Mutating a minibinder against a head decoration protein

The target is a head decoration protein from Pseudonocardiaceae.

Target sequence: MTDISVRKAPAVQSEDRSWLASPHGTETNAMPGITVDTGLFPAATKTNGYIKSGTVLGRVTATGLYGPYDTTATDGRQVPEGLLFQSIDTSHGDRKFGTAELIHGFVFGSKLPGGTPSAAVKTALPLIHFYA

Starting minibinder sequence: QLDEAVRRMIRNILEGEIVAFRRSKSRSRRAKRRALRLLREDLEALRDLARREGYRVSERELRREEREAMREYRRFLRAV

Structure prediction before any mutation:
């Protein structure tokens, strides 16, 4: 296919990573590999067919799977673990997806999907430097 | 002159590196060299960010603050 006019970019390829202030900390070896369980994310966060990069992640202790950071959780997700580096396509249903999390770098806090992070998030992620 | 926000950013970077190192398990010479390299890289990235975002940055004062942060971190690493 060479007709660019009919070519559709997947929603995931439209990465809005404007929250990332610097490429520092984003090398493959700098970001731990994780498995995200998209079923743990509220339906409201997936209405566009994907989970946004920059989402704060928590880890389910019993399974080791990552879901959204949730202060009301008791399964381990109440502890921030990192930021989702790459948006995850959920337009074809929930899945377990191998990806990476940002744990070190420079971030514009006000541009994150959930808005400016709480003090608890900043304390739990000491190597992520949050700017306006 | 150096914007107070940039001074705070340097302190926040240093404090975060210290917290992260204390949480890690290794105290080997290799781990300490990696920690120093990461702090230096963080400070370099901050410098580029500060210029790009238009913060007031005196190069002389910035280098002085960065050297002090590096000196403090070396002292910390020697103590642990």
């Amino acid at each position: 296919m060479t007709d660019i006019s009919v070519r559709k970019a997947p929603a995931v390829q439209s990465e809005d990573r404007s929250w990332l202030a610097s490429p520092h900390g984003t090398e493959t070896n700098a970001m731990p590999g994780i498995t995200v369980d998209t079923g743990l994310f509220p339906a409201a966060t997936k209405t566009n067919g994907y989970i946004k990069s920059g989402t704060v992640l928590g880890r389910v202790t019993a399974t080791g799977l990552y879901g959204p950071y949730d202060t009301t959780a008791t399964d381990g997700r109440q502890v921030p673990e990192g930021l989702l580096f790459q948006s995850i396509d959920t337009s074809h249903g929930d899945r377990k997806f191998g990806t990476a999390e940002l744990i070190h770098g420079f971030v514009f806090g006000s541009k994150l999907p959930g808005g400016t992070p709480s003090a608890a998030v900043k304390t739990a992620l000491p190597l992520i430097h949050f700017y306006a | 002159q150096l914007d107070e926000a940039v001074r705070r950013m340097i302190r926040n970077i240093l404090e975060g590196e210290i917290v992260a190192f204390r949480r890690s398990k290794s105290r080997s010479r290799r781990a300490k060299r990696r920690a120093l390299r990461l702090l230096r890289e963080d400070l370099e990235a901050l410098r580029d960010l500060a210029r790009r975002e238009g913060y007031r940055v005196s190069e002389r004062e910035l280098r002085r603050e960065e050297r002090e942060a590096m000196r403090e971190y070396r002292r910390f690493l020697r103590a642990v």

All structures and binding changes described here are computed from predicted interfaces, not measured.

The first mutant changes Asp42 to Gly in the binder's second helix, where the aspartate hydrogen-bonds to the target's His24 and His104 and rests against the latter. Following this mutation, the complex shows impaired predicted binding and has no reliable pose. Glycine has no side chain to offer either histidine, and its flexibility may also loosen the helix. The starting design remains the incumbent, the best design so far.

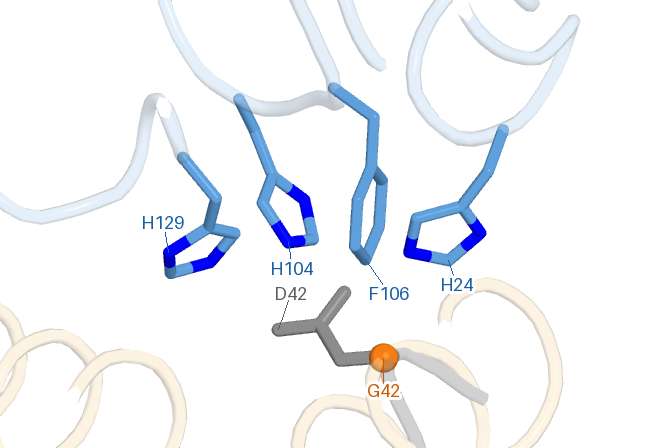
Asp42 to Gly, overlaid on the earlier pose near target His24 and His104, with the old side chain gray, the new residue orange and target residues blue. Dashes in these pictures mark polar contacts in a single prediction; a bond that most other predictions lack is treated as absent in the text.

In the binder's first helix, Ile13 packs against the target's Phe106 and His129. With Ile13 changed to Leu, predicted binding resembles that of the incumbent. Leucine keeps the contact with Phe106 but loses His129, which suggests that covering the phenyl ring matters more. The incumbent is retained.

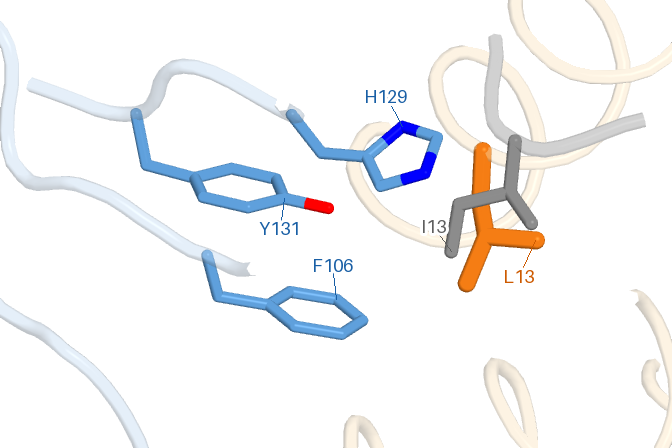
Ile13 to Leu, with target Phe106, His129 and Tyr131.

The next mutation is Glu41 to Asn, at a second-helix position that only grazes the target's His24. In a word, the prediction is worse. The mutant cannot be placed on the target with confidence. So marginal a contact hardly explains the loss, although asparagine favors helices less than glutamate does and removes a negative charge.

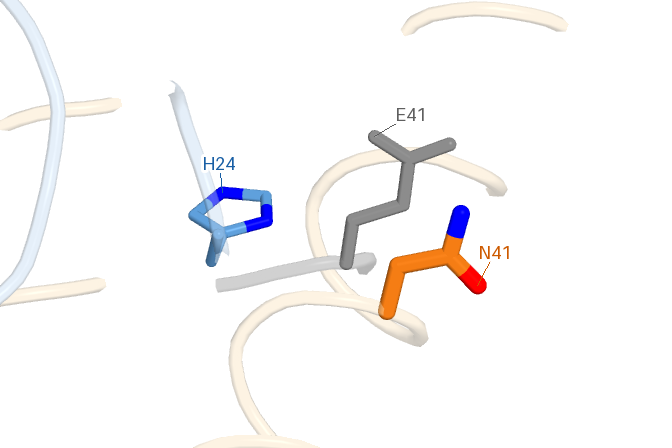
Glu41 to Asn, with target His24.

One turn along the same helix, Ala45 lies against the target's His24 and Phe106. After Ala45 is changed to Phe, the complex shows weaker predicted binding, and its arrangement becomes uncertain. Where a methyl group already reaches both target rings, there is probably too little room for another ring.

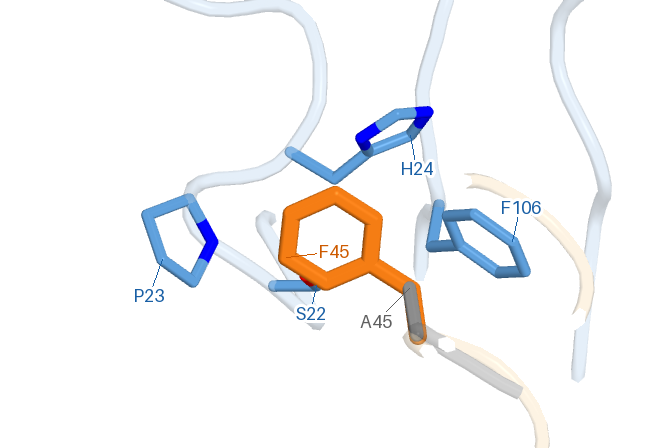
Ala45 to Phe, overlaid on the earlier pose, with target Ser22, Pro23, His24 and Phe106.

Further along, the binder's Arg52 makes a hydrogen bond to the backbone of the target's Ala21. Computed binding by the Arg52 to Trp mutant trails that of the incumbent. No dependable pose emerges. Arginine carries its hydrogen-bond donors on a long, flexible arm, and a rigid indole probably cannot reach the target loop in the same way.

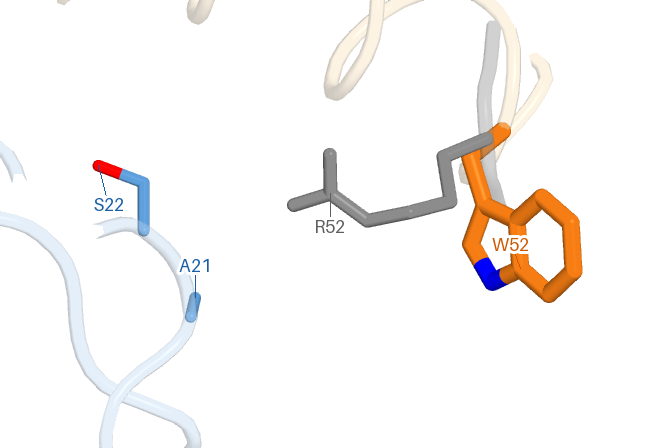
Arg52 to Trp, with target Ala21 and Ser22.

Another mutant changes Glu41 to Tyr, replacing the binder glutamate that brushes the target's His24. The predicted effect is best summed up as neutral. Tyrosine packs against His24 and hydrogen-bonds to both it and the target's Glu27, yet the incumbent stands. These bonds may only repay the cost of taking polar groups out of water. Extra contacts need not make a better design.

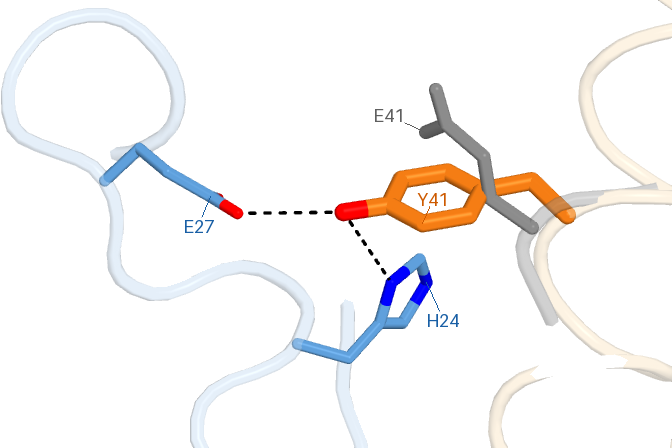
Glu41 to Tyr, with target His24 and Glu27.

Leu49, in the binder's second helix, packs against the target's Ala21 and Tyr131. Following the change of Leu49 to Gln, binding is predicted to suffer, and the binder's placement is no longer clear. Glutamine is of roughly similar size, so polarity is the likely problem: its amide gives up water for a surface that may offer few hydrogen bonds in return.

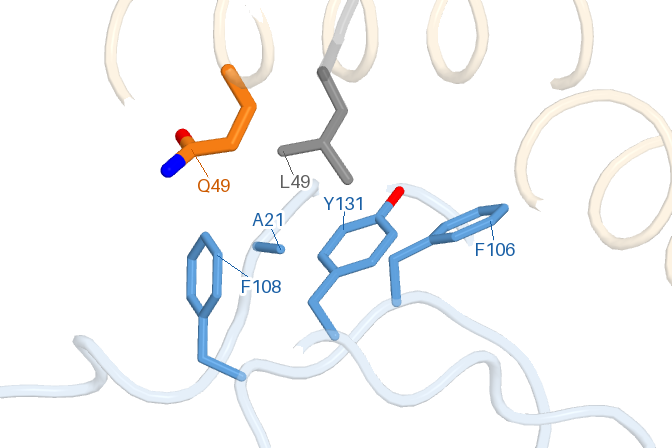
Leu49 to Gln, with target Ala21, Phe106, Phe108 and Tyr131.

In the first helix, Arg23 lightly touches the target's Thr123, Ala124 and Pro126. Modelled binding by the Arg23 to Phe mutant falls below that of the incumbent, with no well-defined pose. The light contacts give little to go on, but this site may prefer a flexible, charged side chain to a rigid, nonpolar one.

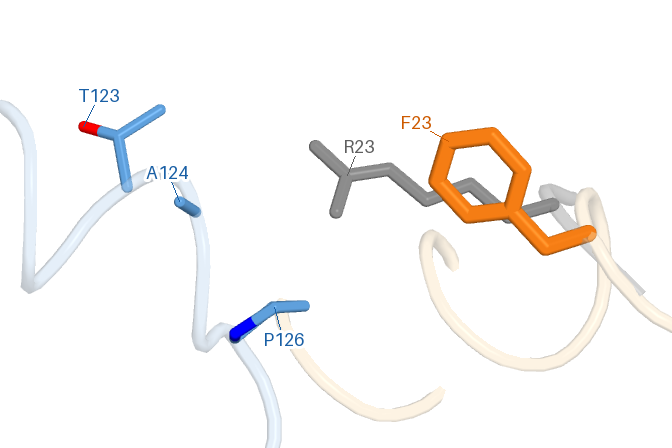
Arg23 to Phe, with target Thr123, Ala124 and Pro126.

The next mutant changes Glu53 to Leu in the second helix, where the glutamate lies against the target's Phe108. Put briefly, the prediction is far better. Leucine packs against the same ring, so the gain appears to come from the chemistry of the contact. A carboxylate is costly to shield from water beside a phenyl ring, whereas leucine covers the ring with hydrocarbon. This mutant becomes the incumbent, and Leu53 is carried forward.

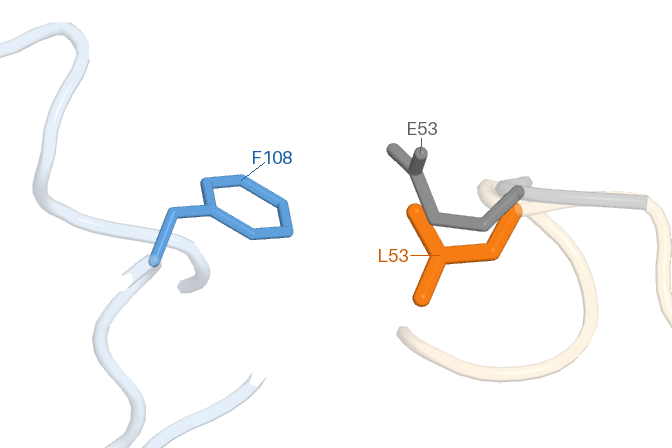
Glu53 to Leu, with target Phe108.

Near the start of the binder's first helix, Ala5 makes no consistent contact with the target. Once Ala5 is changed to Leu, the complex shows severely impaired predicted binding and loses its reliable pose. Interface contacts do not account for this. The larger side chain might disturb the packing of the binder's own helices.

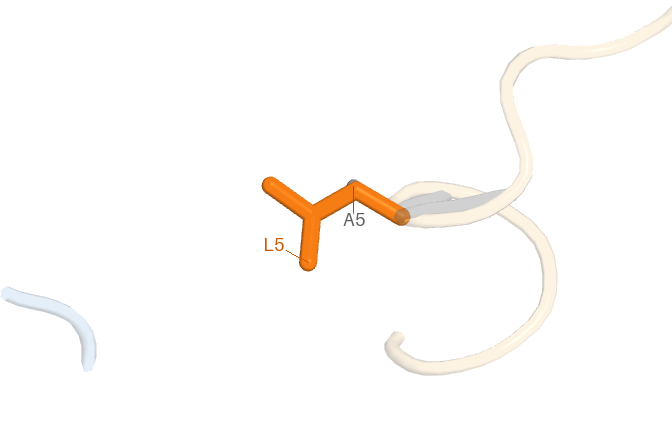
Ala5 to Leu, overlaid on the earlier pose, with no target residue near enough to be drawn.

In the current incumbent, the binder's Arg23 hydrogen-bonds to the backbone of the target's Thr123 and packs against Pro126. Predicted binding by the Arg23 to Trp mutant lags far behind that of the incumbent, and its position on the target is uncertain. Aromatic rings often pack well on proline, but here tryptophan, like phenylalanine, seems unable to replace arginine's reach and polar tip.

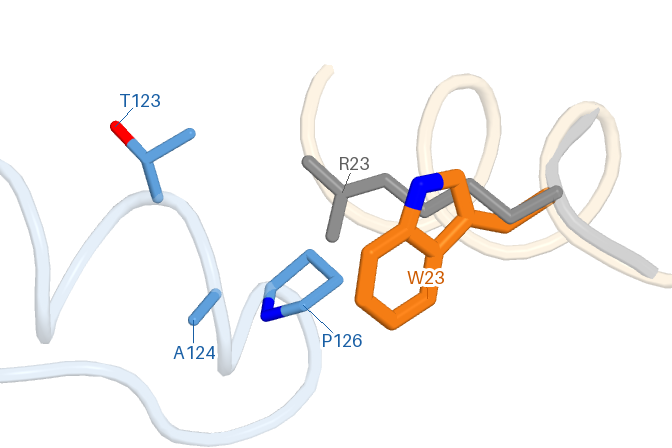
Arg23 to Trp, overlaid on the earlier pose, with target Thr123, Ala124 and Pro126.

The following mutation is Asp42 to Ser. With Leu53 present, the binder's aspartate hydrogen-bonds to the target's His24 but no longer to His104. In a word, the computed result is better. Serine keeps a hydrogen bond to His24 and also packs against it. A small hydroxyl probably supplies the polar partner that glycine could not, without the cost of partly burying a charge. The new incumbent carries both Ser42 and Leu53.

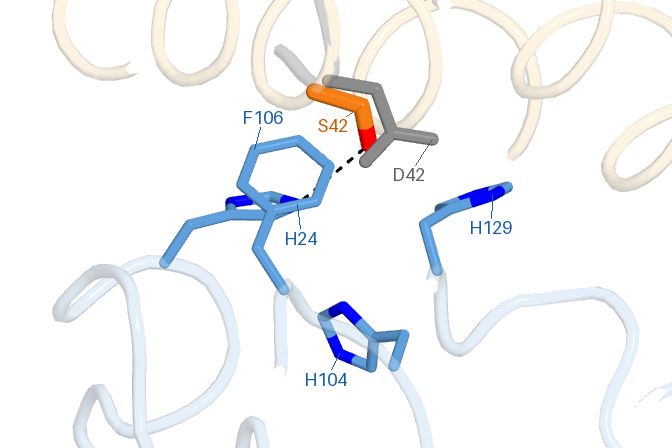
Asp42 to Ser, with target His24, His104, Phe106 and His129.

Met9, in the binder's first helix, packs against the target's Tyr131. Following the mutation of Met9 to Arg, the complex shows reduced predicted binding. Arginine still lies against Tyr131. Elsewhere, the binder's Arg23 gains a hydrogen bond to the backbone of the target's Ala124, while Ser42 stops packing against the target's His24. A longer, charged side chain may fit less well beside the tyrosine, with effects that spread across the interface.

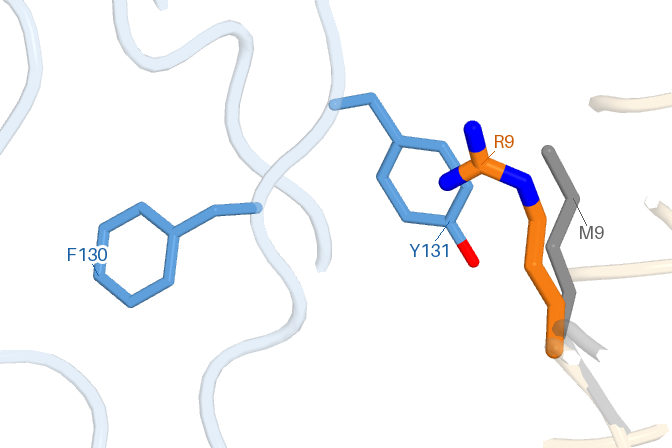
Met9 to Arg, with target Phe130 and Tyr131.

One turn away, the binder's Asn12 makes only glancing contact with the target's His129. Predicted binding by the Asn12 to Gln mutant is about level with that of the incumbent. Glutamine touches the histidine just as lightly, so lengthening the amide side chain apparently adds nothing useful. Asn12 stays.

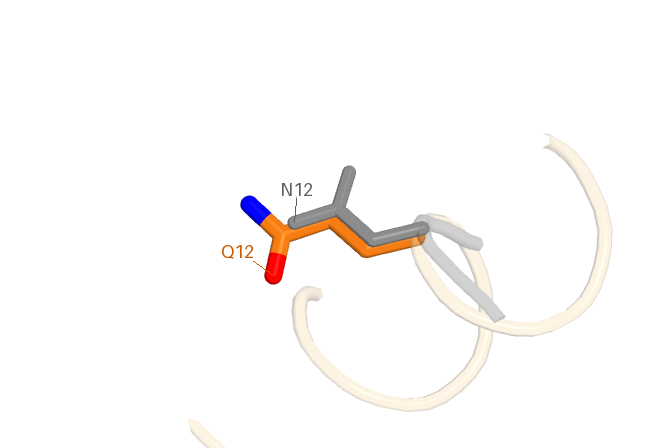
Asn12 to Gln, with no target residue close enough to appear.

The next mutant changes Met9 to Tyr, replacing the binder methionine that rests on the target's Tyr131. The prediction can be summed up as far worse. The new tyrosine still packs against Tyr131, but the binder shifts on the target. Taken with the arginine mutant, this suggests that touching Tyr131 is not enough, and that methionine fits because it is slender, flexible and uncharged.

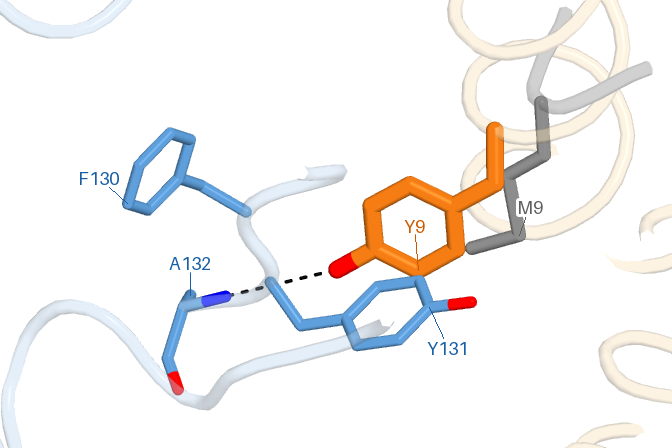
Met9 to Tyr, with target Phe130, Tyr131 and Ala132.

Another mutation, Arg23 to Leu, replaces the binder side chain that bonds to the backbone of the target's Thr123 and lies against Pro126. With this change, the complex shows greatly impaired predicted binding and no trustworthy pose. Leucine is smaller than the aromatic replacements and suits a helix well, so bulk alone is an unlikely explanation. What all of these replacements lack is arginine's positive charge and far-reaching hydrogen-bond donors.

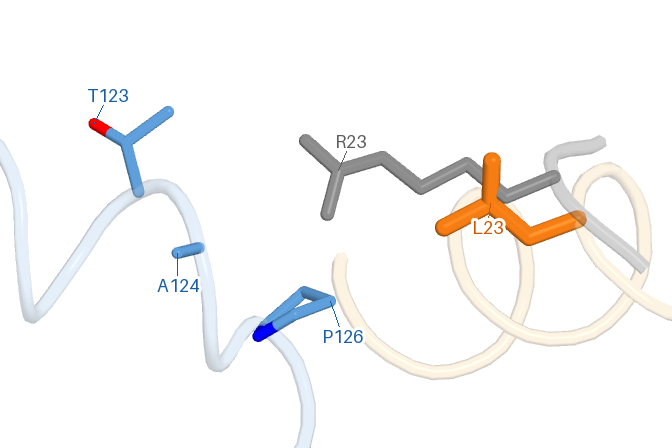
Arg23 to Leu, with target Thr123, Ala124 and Pro126.

Glu17, also in the binder's first helix, packs against the target's Leu127. Computed binding by the Glu17 to Lys mutant falls well short of the incumbent's, and the complex cannot be modelled with confidence. Lysine could offer similar hydrocarbon packing, so the contact does not explain the loss. Reversing the charge may instead add repulsion within a binder already rich in arginine.

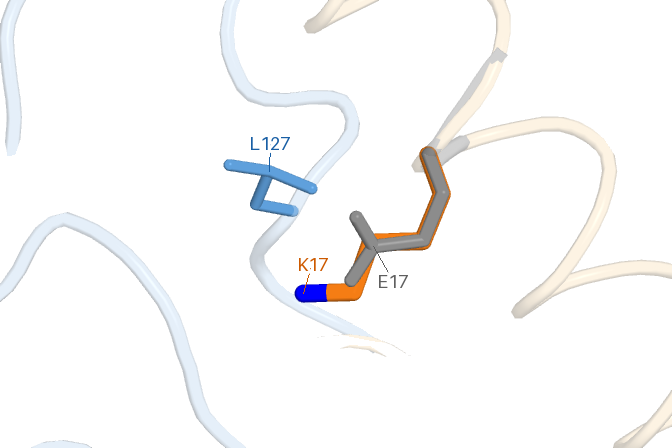
Glu17 to Lys, overlaid on the earlier pose, with target Leu127.

The mutation Ser42 to Gly removes the binder side chain that hydrogen-bonds to and packs against the target's His24. In short, the prediction is worse. Glycine only skims the target's His24 and Phe106, and the hydrogen bond is gone. Glycine has now fared worse than both aspartate and serine, which suggests that serine's advantage rests on its hydroxyl as well as its small size.

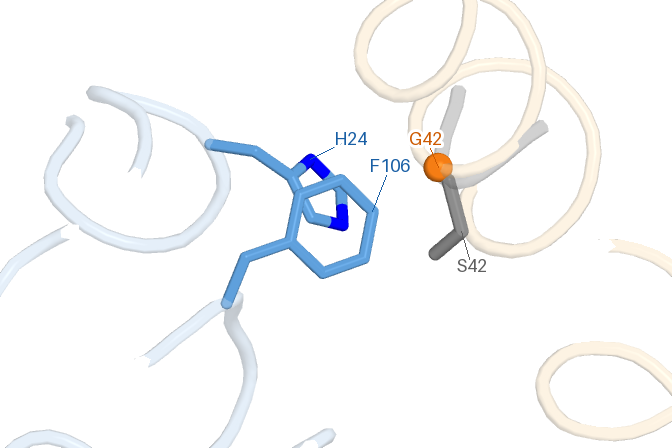
Ser42 to Gly, with target His24 and Phe106.

The best design overall is therefore the incumbent carrying Glu53 to Leu and Asp42 to Ser. Its interface is modelled with confidence, and its predicted binding is far better than that of the starting design.

Final sequence: QLDEAVRRMIRNILEGEIVAFRRSKSRSRRAKRRALRLLRESLEALRDLARRLGYRVSERELRREEREAMREYRRFLRAV

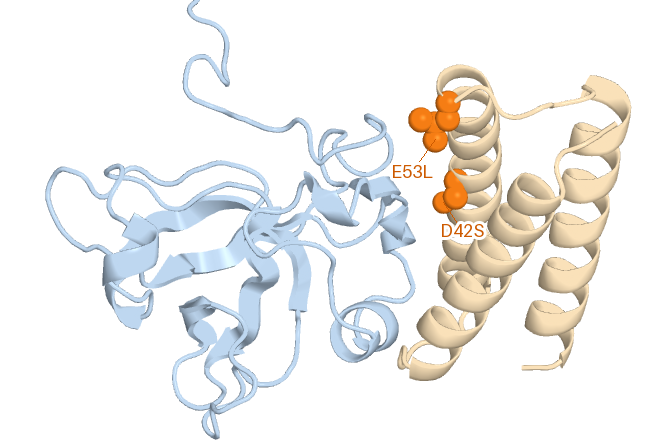
The whole final complex, with the target pale blue, the binder pale orange and the changed side chains, Ser42 and Leu53, as orange spheres.

Against this target, the predictions favor nonpolar side chains laid over the aromatic strand residues Phe106, Phe108 and Tyr131. The binder's Leu53, which gave the largest gain, covers Phe108, and its Leu49 spans the target's Ala21, Phe106 and Tyr131. Binder position 9 favors methionine against Tyr131, position 13 accepts isoleucine or leucine against Phe106, and position 45 favors a small alanine. The binder's Leu46 also meets Phe106, while its Leu38, Val19 and Ala20 meet the target's His104, Pro126 and Leu127 respectively, although these binder positions were not varied.

Around this patch, the predictions favor particular polar partners: a small, neutral hydroxyl at binder position 42 for the target's His24, and arginines at 23 and 52 for the target backbone at Thr123 and Ala21. They also favor keeping the binder's Glu17, beside the target's Leu127. They disfavor polar or charged groups at binder positions 49 and 53, arginine or tyrosine at 9, a bulky ring at 45, and hydrophobic replacements for the arginines at 23 and 52. Glycine at 42, asparagine at 41, lysine at 17 and leucine at 5 are also predicted to weaken binding, the last despite replacing a residue with no steady hold on the target.